Mutating a minibinder against ribonuclease VapC

The target is ribonuclease VapC from Methylopila.

Target sequence: MALRAYLDANALIRAVEADDPVAMGVRSLLATRHAAPVSSELTLAEVLVVPLRRAQADPSDPMARVWRSTYEALFRKAGTIDAVPVSAELLLRAAELRAEHRSLRLPDAIHLATCLSARCDVIITQDGGLLRAASAYLPTCSLIESELTALFEKAVTRP

Starting binder sequence: MSKEQLYIRDYFKKKFKKFKKVYEKHKKSKDSKEKDKLLEEMLEILDEMIEFIQEIRKDPFFN

Predicted complex (target, then binder):
Amino acid sequence: MALRAYLDANALIRAVEADDPVAMGVRSLLATRHAAPVSSELTLAEVLVVPLRRAQADPSDPMARVWRSTYEALFRKAGTIDAVPVSAELLLRAAELRAEHRSLRLPDAIHLATCLSARCDVIITQDGGLLRAASAYLPTCSLIESELTALFEKAVTRP
Amino acid sequence: MSKEQLYIRDYFKKKFKKFKKVYEKHKKSKDSKEKDKLLEEMLEILDEMIEFIQEIRKDPFFN
Repeated sequence: MALRAYLDANALIRAVEADDPVAMGVRSLLATRHAAPVSSELTLAEVLVVPLRRAQADPSDPMARVWRSTYEALFRKAGTIDAVPVSAELLLRAAELRAEHRSLRLPDAIHLATCLSARCDVIITQDGGLLRAASAYLPTCSLIESELTALFEKAVTRP
Repeated sequence: MSKEQLYIRDYFKKKFKKFKKVYEKHKKSKDSKEKDKLLEEMLEILDEMIEFIQEIRKDPFFN
């Protein structure tokens, strides 16, 4: 049915905060019924750092308010992103993945463990360590416009 | 690129263009009441984009 696509923090930040062809590619995957976006509750904490710092630096900055509202809507409103809780079982799996993949940092291991637990069809990230580790387990998509375009077309043409 | 991908990309392109125009007005304004109204407009454009995601995923558009 729908392609279950896991997005890490950097993929979502690109979609929300940038205005370039890569951002358009990620936004398209968020909007099509042929894809089911998945992420982690950890991701919400990661994406909020910059807006919160920006608001601390300038409380009148409208973009801090806009970005925070966007992330809260994406994670809270039905039919947008399926955000998986971080359980103790997931943390054990993340530790195992880190042990197997020396370059995999803990947040990325939680992303990969979550992606595998949610039975995602693809993981979307720009992080080289995460891409390399994930390729042992499932198809990957980097934050490159042609890859995102091809992934969208794969999603819409699935039998 | 499929018609669906082009449609979605065109929608966001237009909404972000509108958003950036409102943001630029906010940056230039020196009136706090006008800045508040422009921020409300920016948040309304955001809400429209979130609603678009929710509605297109239920999609009679591609029947």

None of these binders has been made or assayed, so every structure and binding effect below is a prediction.

Round 1 makes L39M and L43H in the binder's second helix, where L39 rests on target P62 and L43 on target V66. The pair ranks worse, and the starting design stays the baseline. M39 keeps P62 and reaches R65, while H43 trades V66 for a hydrogen bond to S69. That bond may be poor payment for a nonpolar contact, though either mutation could be responsible.

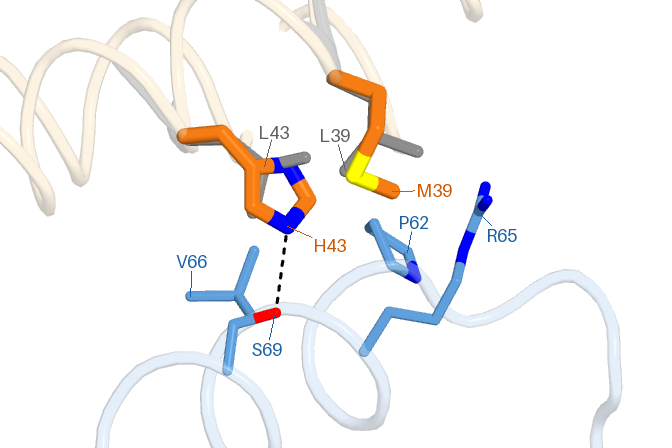
L39M and L43H near target P62, R65, V66 and S69, with old side chains in gray, new ones in orange and target residues in blue. Throughout, dashed lines are the polar contacts of just the one model drawn; the text follows the consensus of the predictions, so the two can differ.

Round 2 combines F12V and D59S. F12, in the binder's first helix, lies against target R27 and A31, and the loop residue D59 only grazes target R33. The calculation strongly disfavors this variant. V12 touches M24 instead, S59 remains peripheral, and binder Q5 and R9 lose polar links to target E153 and E145. Valine is probably too short to cover the surface that the ring did.

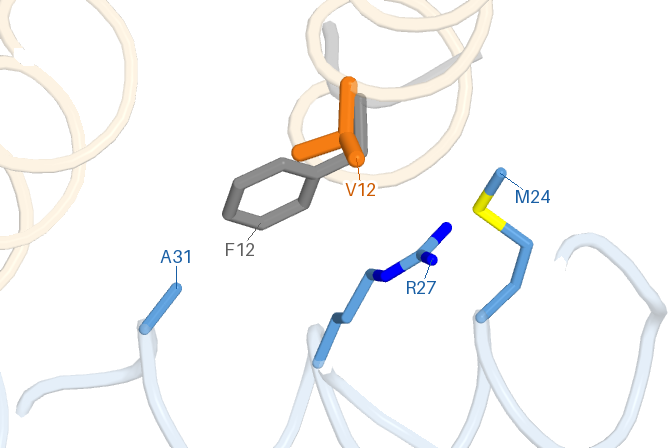
F12V with target M24, R27 and A31.

Round 3 tries F12R and F19Y. Binder F12 meets target R27 and A31, and F19, further along the same helix, sits on target M63 and V66. The result ranks far worse. The complex cannot be modelled reliably, so there are no new contacts to read. A positive charge beside R27 and a hydroxyl on a nonpolar patch are both plausible liabilities.

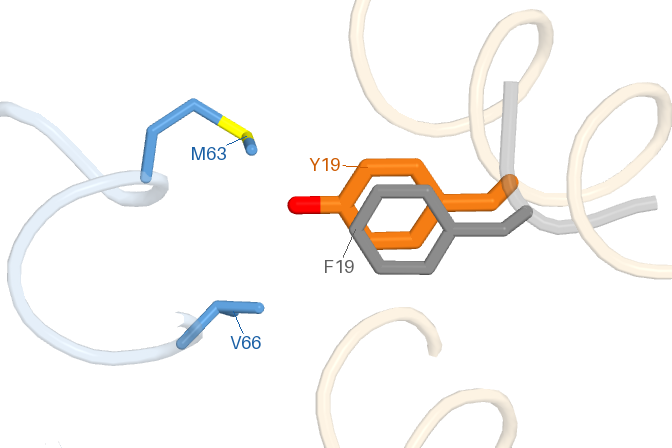
F19Y with target M63 and V66.

Round 4 brings I8V and H26F to the first helix. I8 nestles among target S28, A31, T32 and F152, while H26 leans on target P62. This combination is disfavored. F26 retains P62, but V8 reaches only S28 and A31, and the side-chain hydrogen bonds from binder S2 and Q5 to target E153 disappear. The shorter side chain at position 8 may underfill a site where two target segments meet.

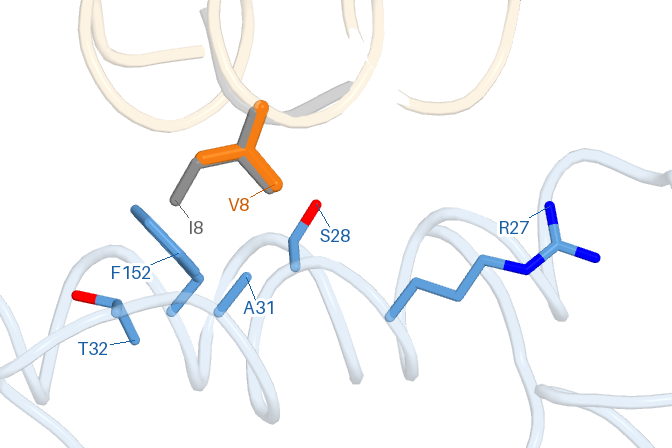
I8V with target R27, S28, A31, T32 and F152.

Round 5 pairs E4T with K13R. Binder E4 hydrogen-bonds to target T32 and lies along F152, whereas K13 just brushes target M24. The ranking falls sharply. T4 loses the bond and scarcely reaches F152, and R13 stays marginal. Binder I8 also leaves T32, and Q54 and R57 lose bonds to the target backbone at A78 and G79, although a few contacts appear elsewhere. The loss of glutamate's reach looks the likelier cause.

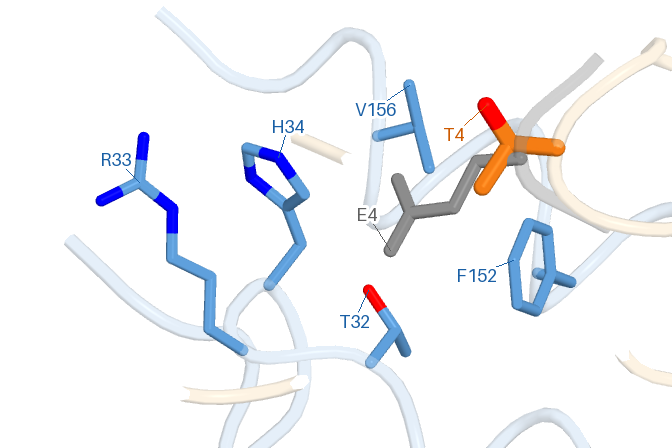
E4T with target T32, R33, H34, F152 and V156.

Round 6 tests F16Q and H26I. In the baseline, F16 covers target D19 and R27, and H26 touches target P62. The calculation is about indifferent, so neither is kept. Q16 stays against D19 and hydrogen-bonds to R27, and I26 holds P62. With charged neighbors, position 16 seems able to exchange a ring for a polar side chain.

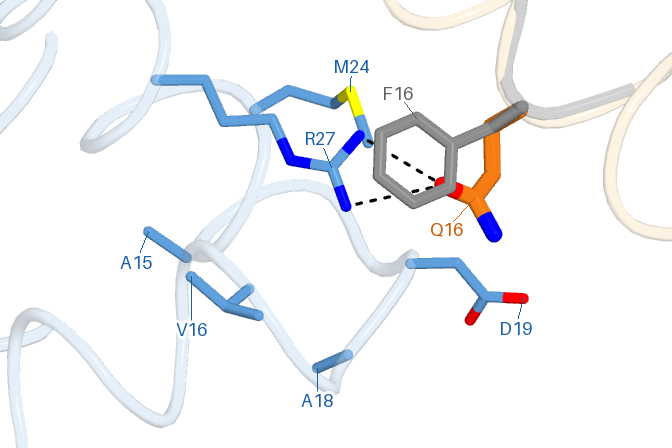
F16Q with target A15, V16, A18, D19, M24 and R27.

Round 7 makes H26W and P60H. Binder H26 sits against target P62, and P60, in the binder's tail, has no lasting contact with the target. The pair is favored and becomes the baseline. W26 still meets P62, H60 finds no regular partner, and binder R57 adds a contact with target R33. A broad indole may cover proline better than histidine does, but removing the binder's own proline could also matter by freeing the tail.

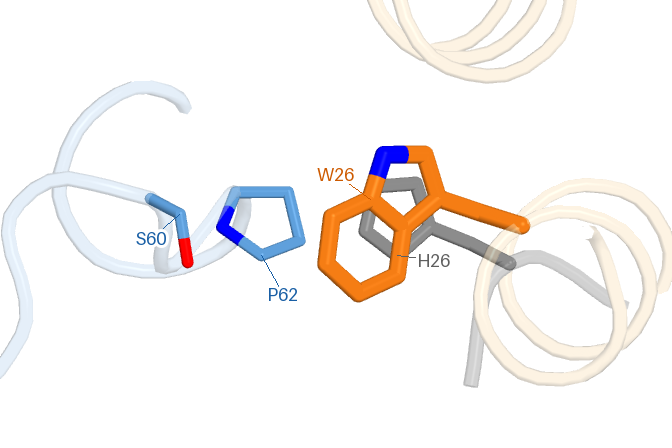
H26W with target S60 and P62.

Round 8 introduces M1W and L43I. The terminal M1 skims target T149 and E153, and L43 rests on target V66. This variant ranks worse than the new baseline. W1 settles on T149, but I43 makes only glancing contact with R65, V66 and S69. Binder Q5 also loses its bond to E153, and R9 leaves M24. As in round 1, replacing L43 gives up close contact with V66, which suggests that leucine's shape matters here.

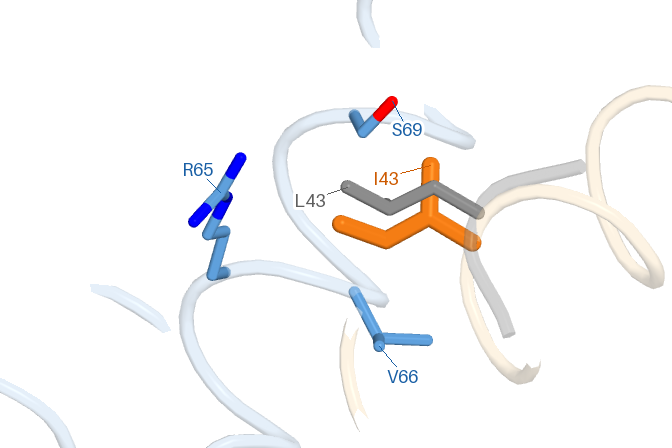
L43I with target R65, V66 and S69.

Round 9 applies K13Q and R57E. Binder K13 touches target M24 in this baseline. R57, at the end of the second helix, hydrogen-bonds to the backbone of target L30, T32 and A35 and lies against A31, T32 and R33. The calculation disfavors the pair heavily and yields no dependable bound structure. Arginine can donate hydrogen bonds to several backbone carbonyls at once, while glutamate would repel them, making R57E the more likely cause.

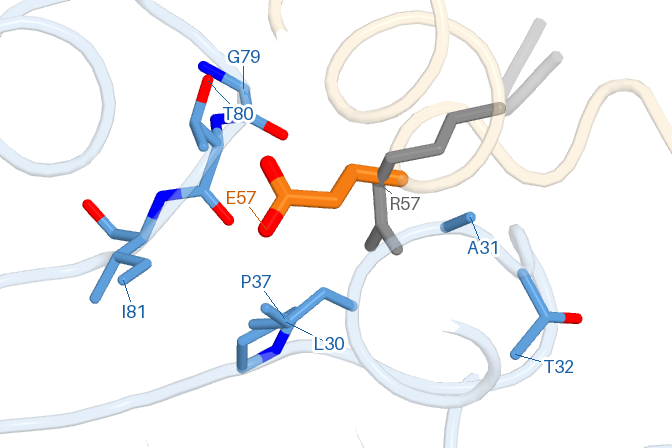
R57E, laid onto the earlier design's pose, with target L30, A31, T32, P37, G79, T80 and I81.

Round 10 consists of R9L and L39Y. Binder R9 lies on target M24, forms a salt bridge with E145 and hydrogen-bonds to T149, and L39 touches target P62. The variant comes out worse. L9 keeps only M24, Y39 extends to R65, and the side chains of binder S2 and Q5 let go of E153. The lost polar links may contribute, but this is also the second L39 replacement to reach R65 in a disfavored design, so the cause remains open.

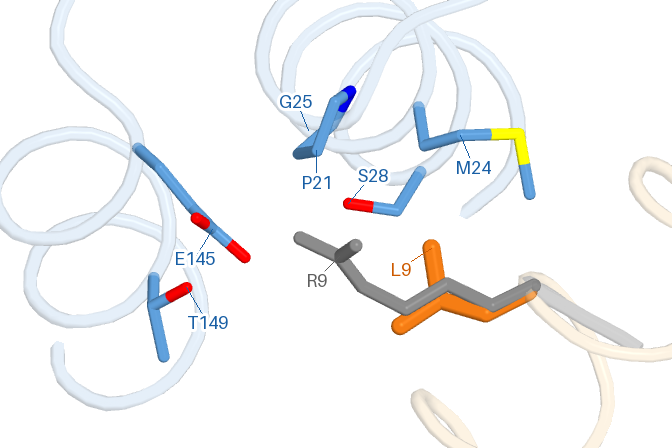
R9L with target P21, M24, G25, S28, E145 and T149.

Round 11 makes Q5G and I56M. Q5, early in the first helix, contacts target T149 and F152 and hydrogen-bonds to E153. I56, late in the second, sits on target A31. The pair ranks better and is carried forward. G5 and M56 both touch the target only lightly. Binder F12 gains M24 and A31, R57 shifts from A31 and R33 to P37, and R9 loses its salt bridge. The helices may settle more comfortably, but the contacts do not clearly explain the gain.

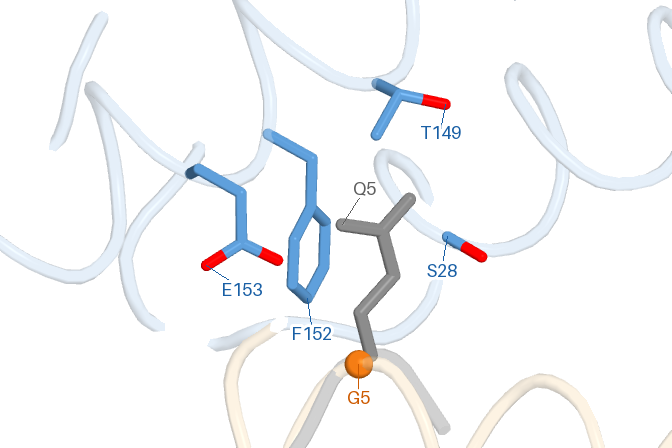
Q5G with target S28, T149, F152 and E153.

Round 12 combines S2M and Y23Q. Binder S2 bonds to target E153 through both backbone and side chain, and Y23 spans target P62 and M63. The outcome is far worse. M2 hardly reaches E153, Q23 keeps only M63, and binder F12 slips off A31. Both ends of the first helix give up an attachment, which new contacts such as binder F19 with target W67 apparently cannot offset. Their separate costs are unknown.

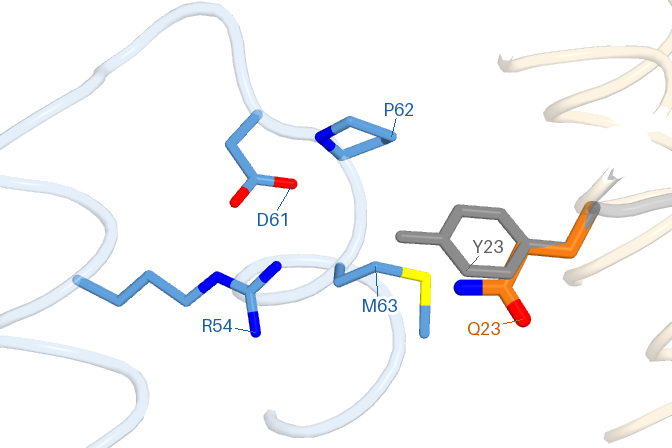
Y23Q with target R54, D61, P62 and M63.

Round 13 tries F16M and L46S. F16 lies across target D19 and R27, and L46, midway along the second helix, contacts target V66 and T70. The calculation favors the pair, and both join the baseline. M16 preserves both contacts, and S46 hydrogen-bonds to T70. Binder I53 gains target L30 and Q54 bonds to the A78 backbone, while I50 leaves K77 and R57 loses its G79 bond. A flexible methionine and a small hydroxyl may fit these partly polar surfaces better, though neither is tested alone.

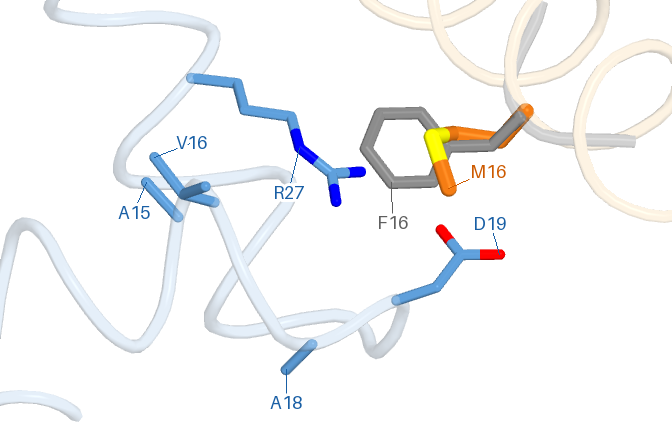
F16M with target A15, V16, A18, D19 and R27.

Round 14 makes G5L and S32G. Binder G5 is only in faint contact with target F152 and E153, and S32, in the second helix, has no stable target partner. The ranking is essentially unchanged, and the baseline stands. L5 now rests on F152, while G32 stays off the interface. Filling the space at position 5 seems to add little, unless a helix-weakening glycine at 32 cancels the benefit.

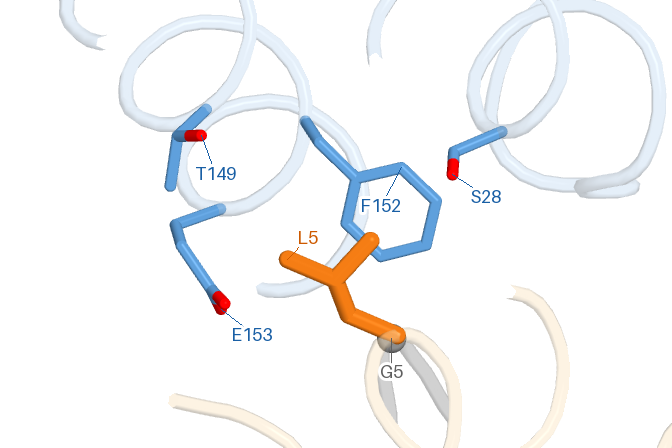
G5L with target S28, T149, F152 and E153.

Round 15 pairs R9H with F12Y. Binder R9 touches target M24 and hydrogen-bonds to T149, and F12 covers target M24, R27 and A31. The variant ranks level with the baseline and is not adopted. H9 keeps M24 and bonds to S28 instead, and Y12 holds M24 and R27 but not A31. Set beside the valine and arginine variants, this suggests that an aromatic ring is what position 12 needs.

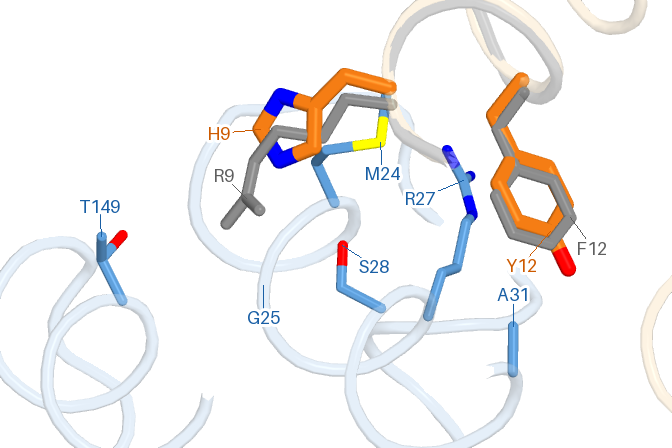
F12Y and R9H with target M24, G25, R27, S28, A31 and T149.

Round 16 tests M1H and I50L. Binder M1 grazes target T149 and E153, and I50, in the second helix, sits on target A73 and L74. The calculation shows no real preference, so the baseline is retained. H1 remains peripheral, and L50 adds T70, while binder I8, F12 and Q54 lose their links to T32, A31 and A78, respectively. This nonpolar patch appears to accept either isomer.

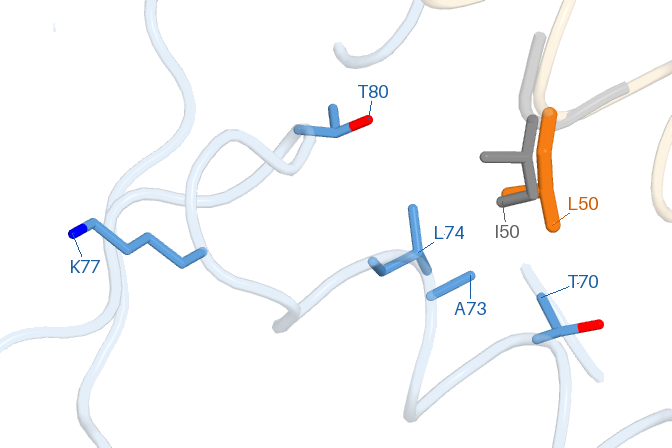
I50L with target T70, A73, L74, K77 and T80.

Round 17 brings R9F and K13D. Binder R9 contacts target M24 and bonds to T149, and K13 lies at the fringe of M24. The pair ranks about the same and is left out. F9 keeps M24 without the hydrogen bond, and D13 is as marginal as the lysine. Arginine thus seems dispensable at position 9 in this baseline. Tolerance of a charge reversal at 13 also points toward E4T and R57E as the costly mutations in rounds 5 and 9.

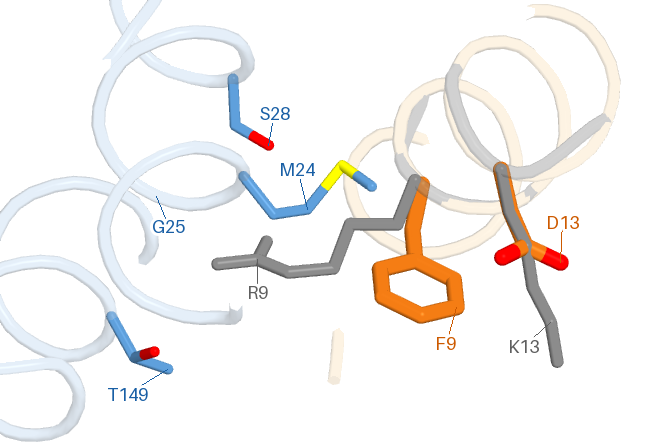
R9F and K13D with target M24, G25, S28 and T149.

The best design overall is the baseline from round 13, carrying Q5G, F16M, H26W, L46S, I56M and P60H. It ranks far better than the start, and its interface is predicted with confidence.

Final binder sequence: MSKEGLYIRDYFKKKMKKFKKVYEKWKKSKDSKEKDKLLEEMLEISDEMIEFIQEMRKDHFFN

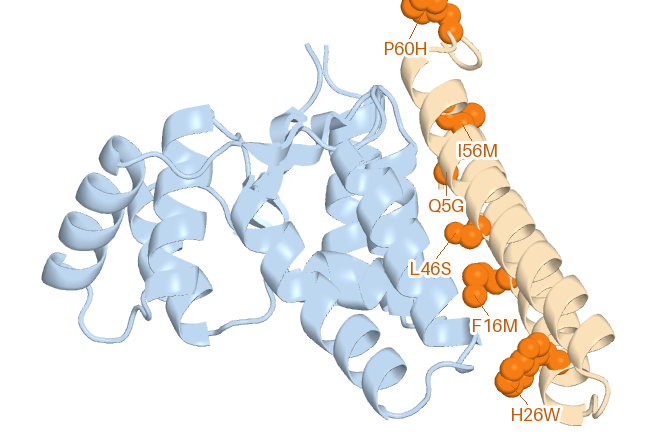
The final complex, with the target in pale blue, the binder in pale orange and the side chains that differ from the start as orange spheres.

The predictions favor two helices that cover the target's nonpolar patches and are held by hydrogen bonds near their ends, though paired mutations make each position's role an inference. On the binder's first helix, they favor isoleucine at 8 against target A31, T32 and F152, and an aromatic ring at 12 over M24 and R27. Binder F19, Y23 and W26 cover target P62, M63 and V66, joined by leucines at 39 and 43 from the second helix, and isoleucine or leucine at 50 suits A73 and L74.

The favored polar anchors are binder R57 on the target backbone at L30, T32 and A35, E4 on T32, and S2 on E153. The best design also has serine at 46 bonded to target T70, and methionine at 16 beside D19 and R27. Binder positions 5, 9 and 13 look more permissive. The calculation argues against shortening the side chains at 4, 8 or 12, placing arginine at 12 or an acid at 57, replacing the leucines at 39 and 43, and giving up S2 and Y23 together.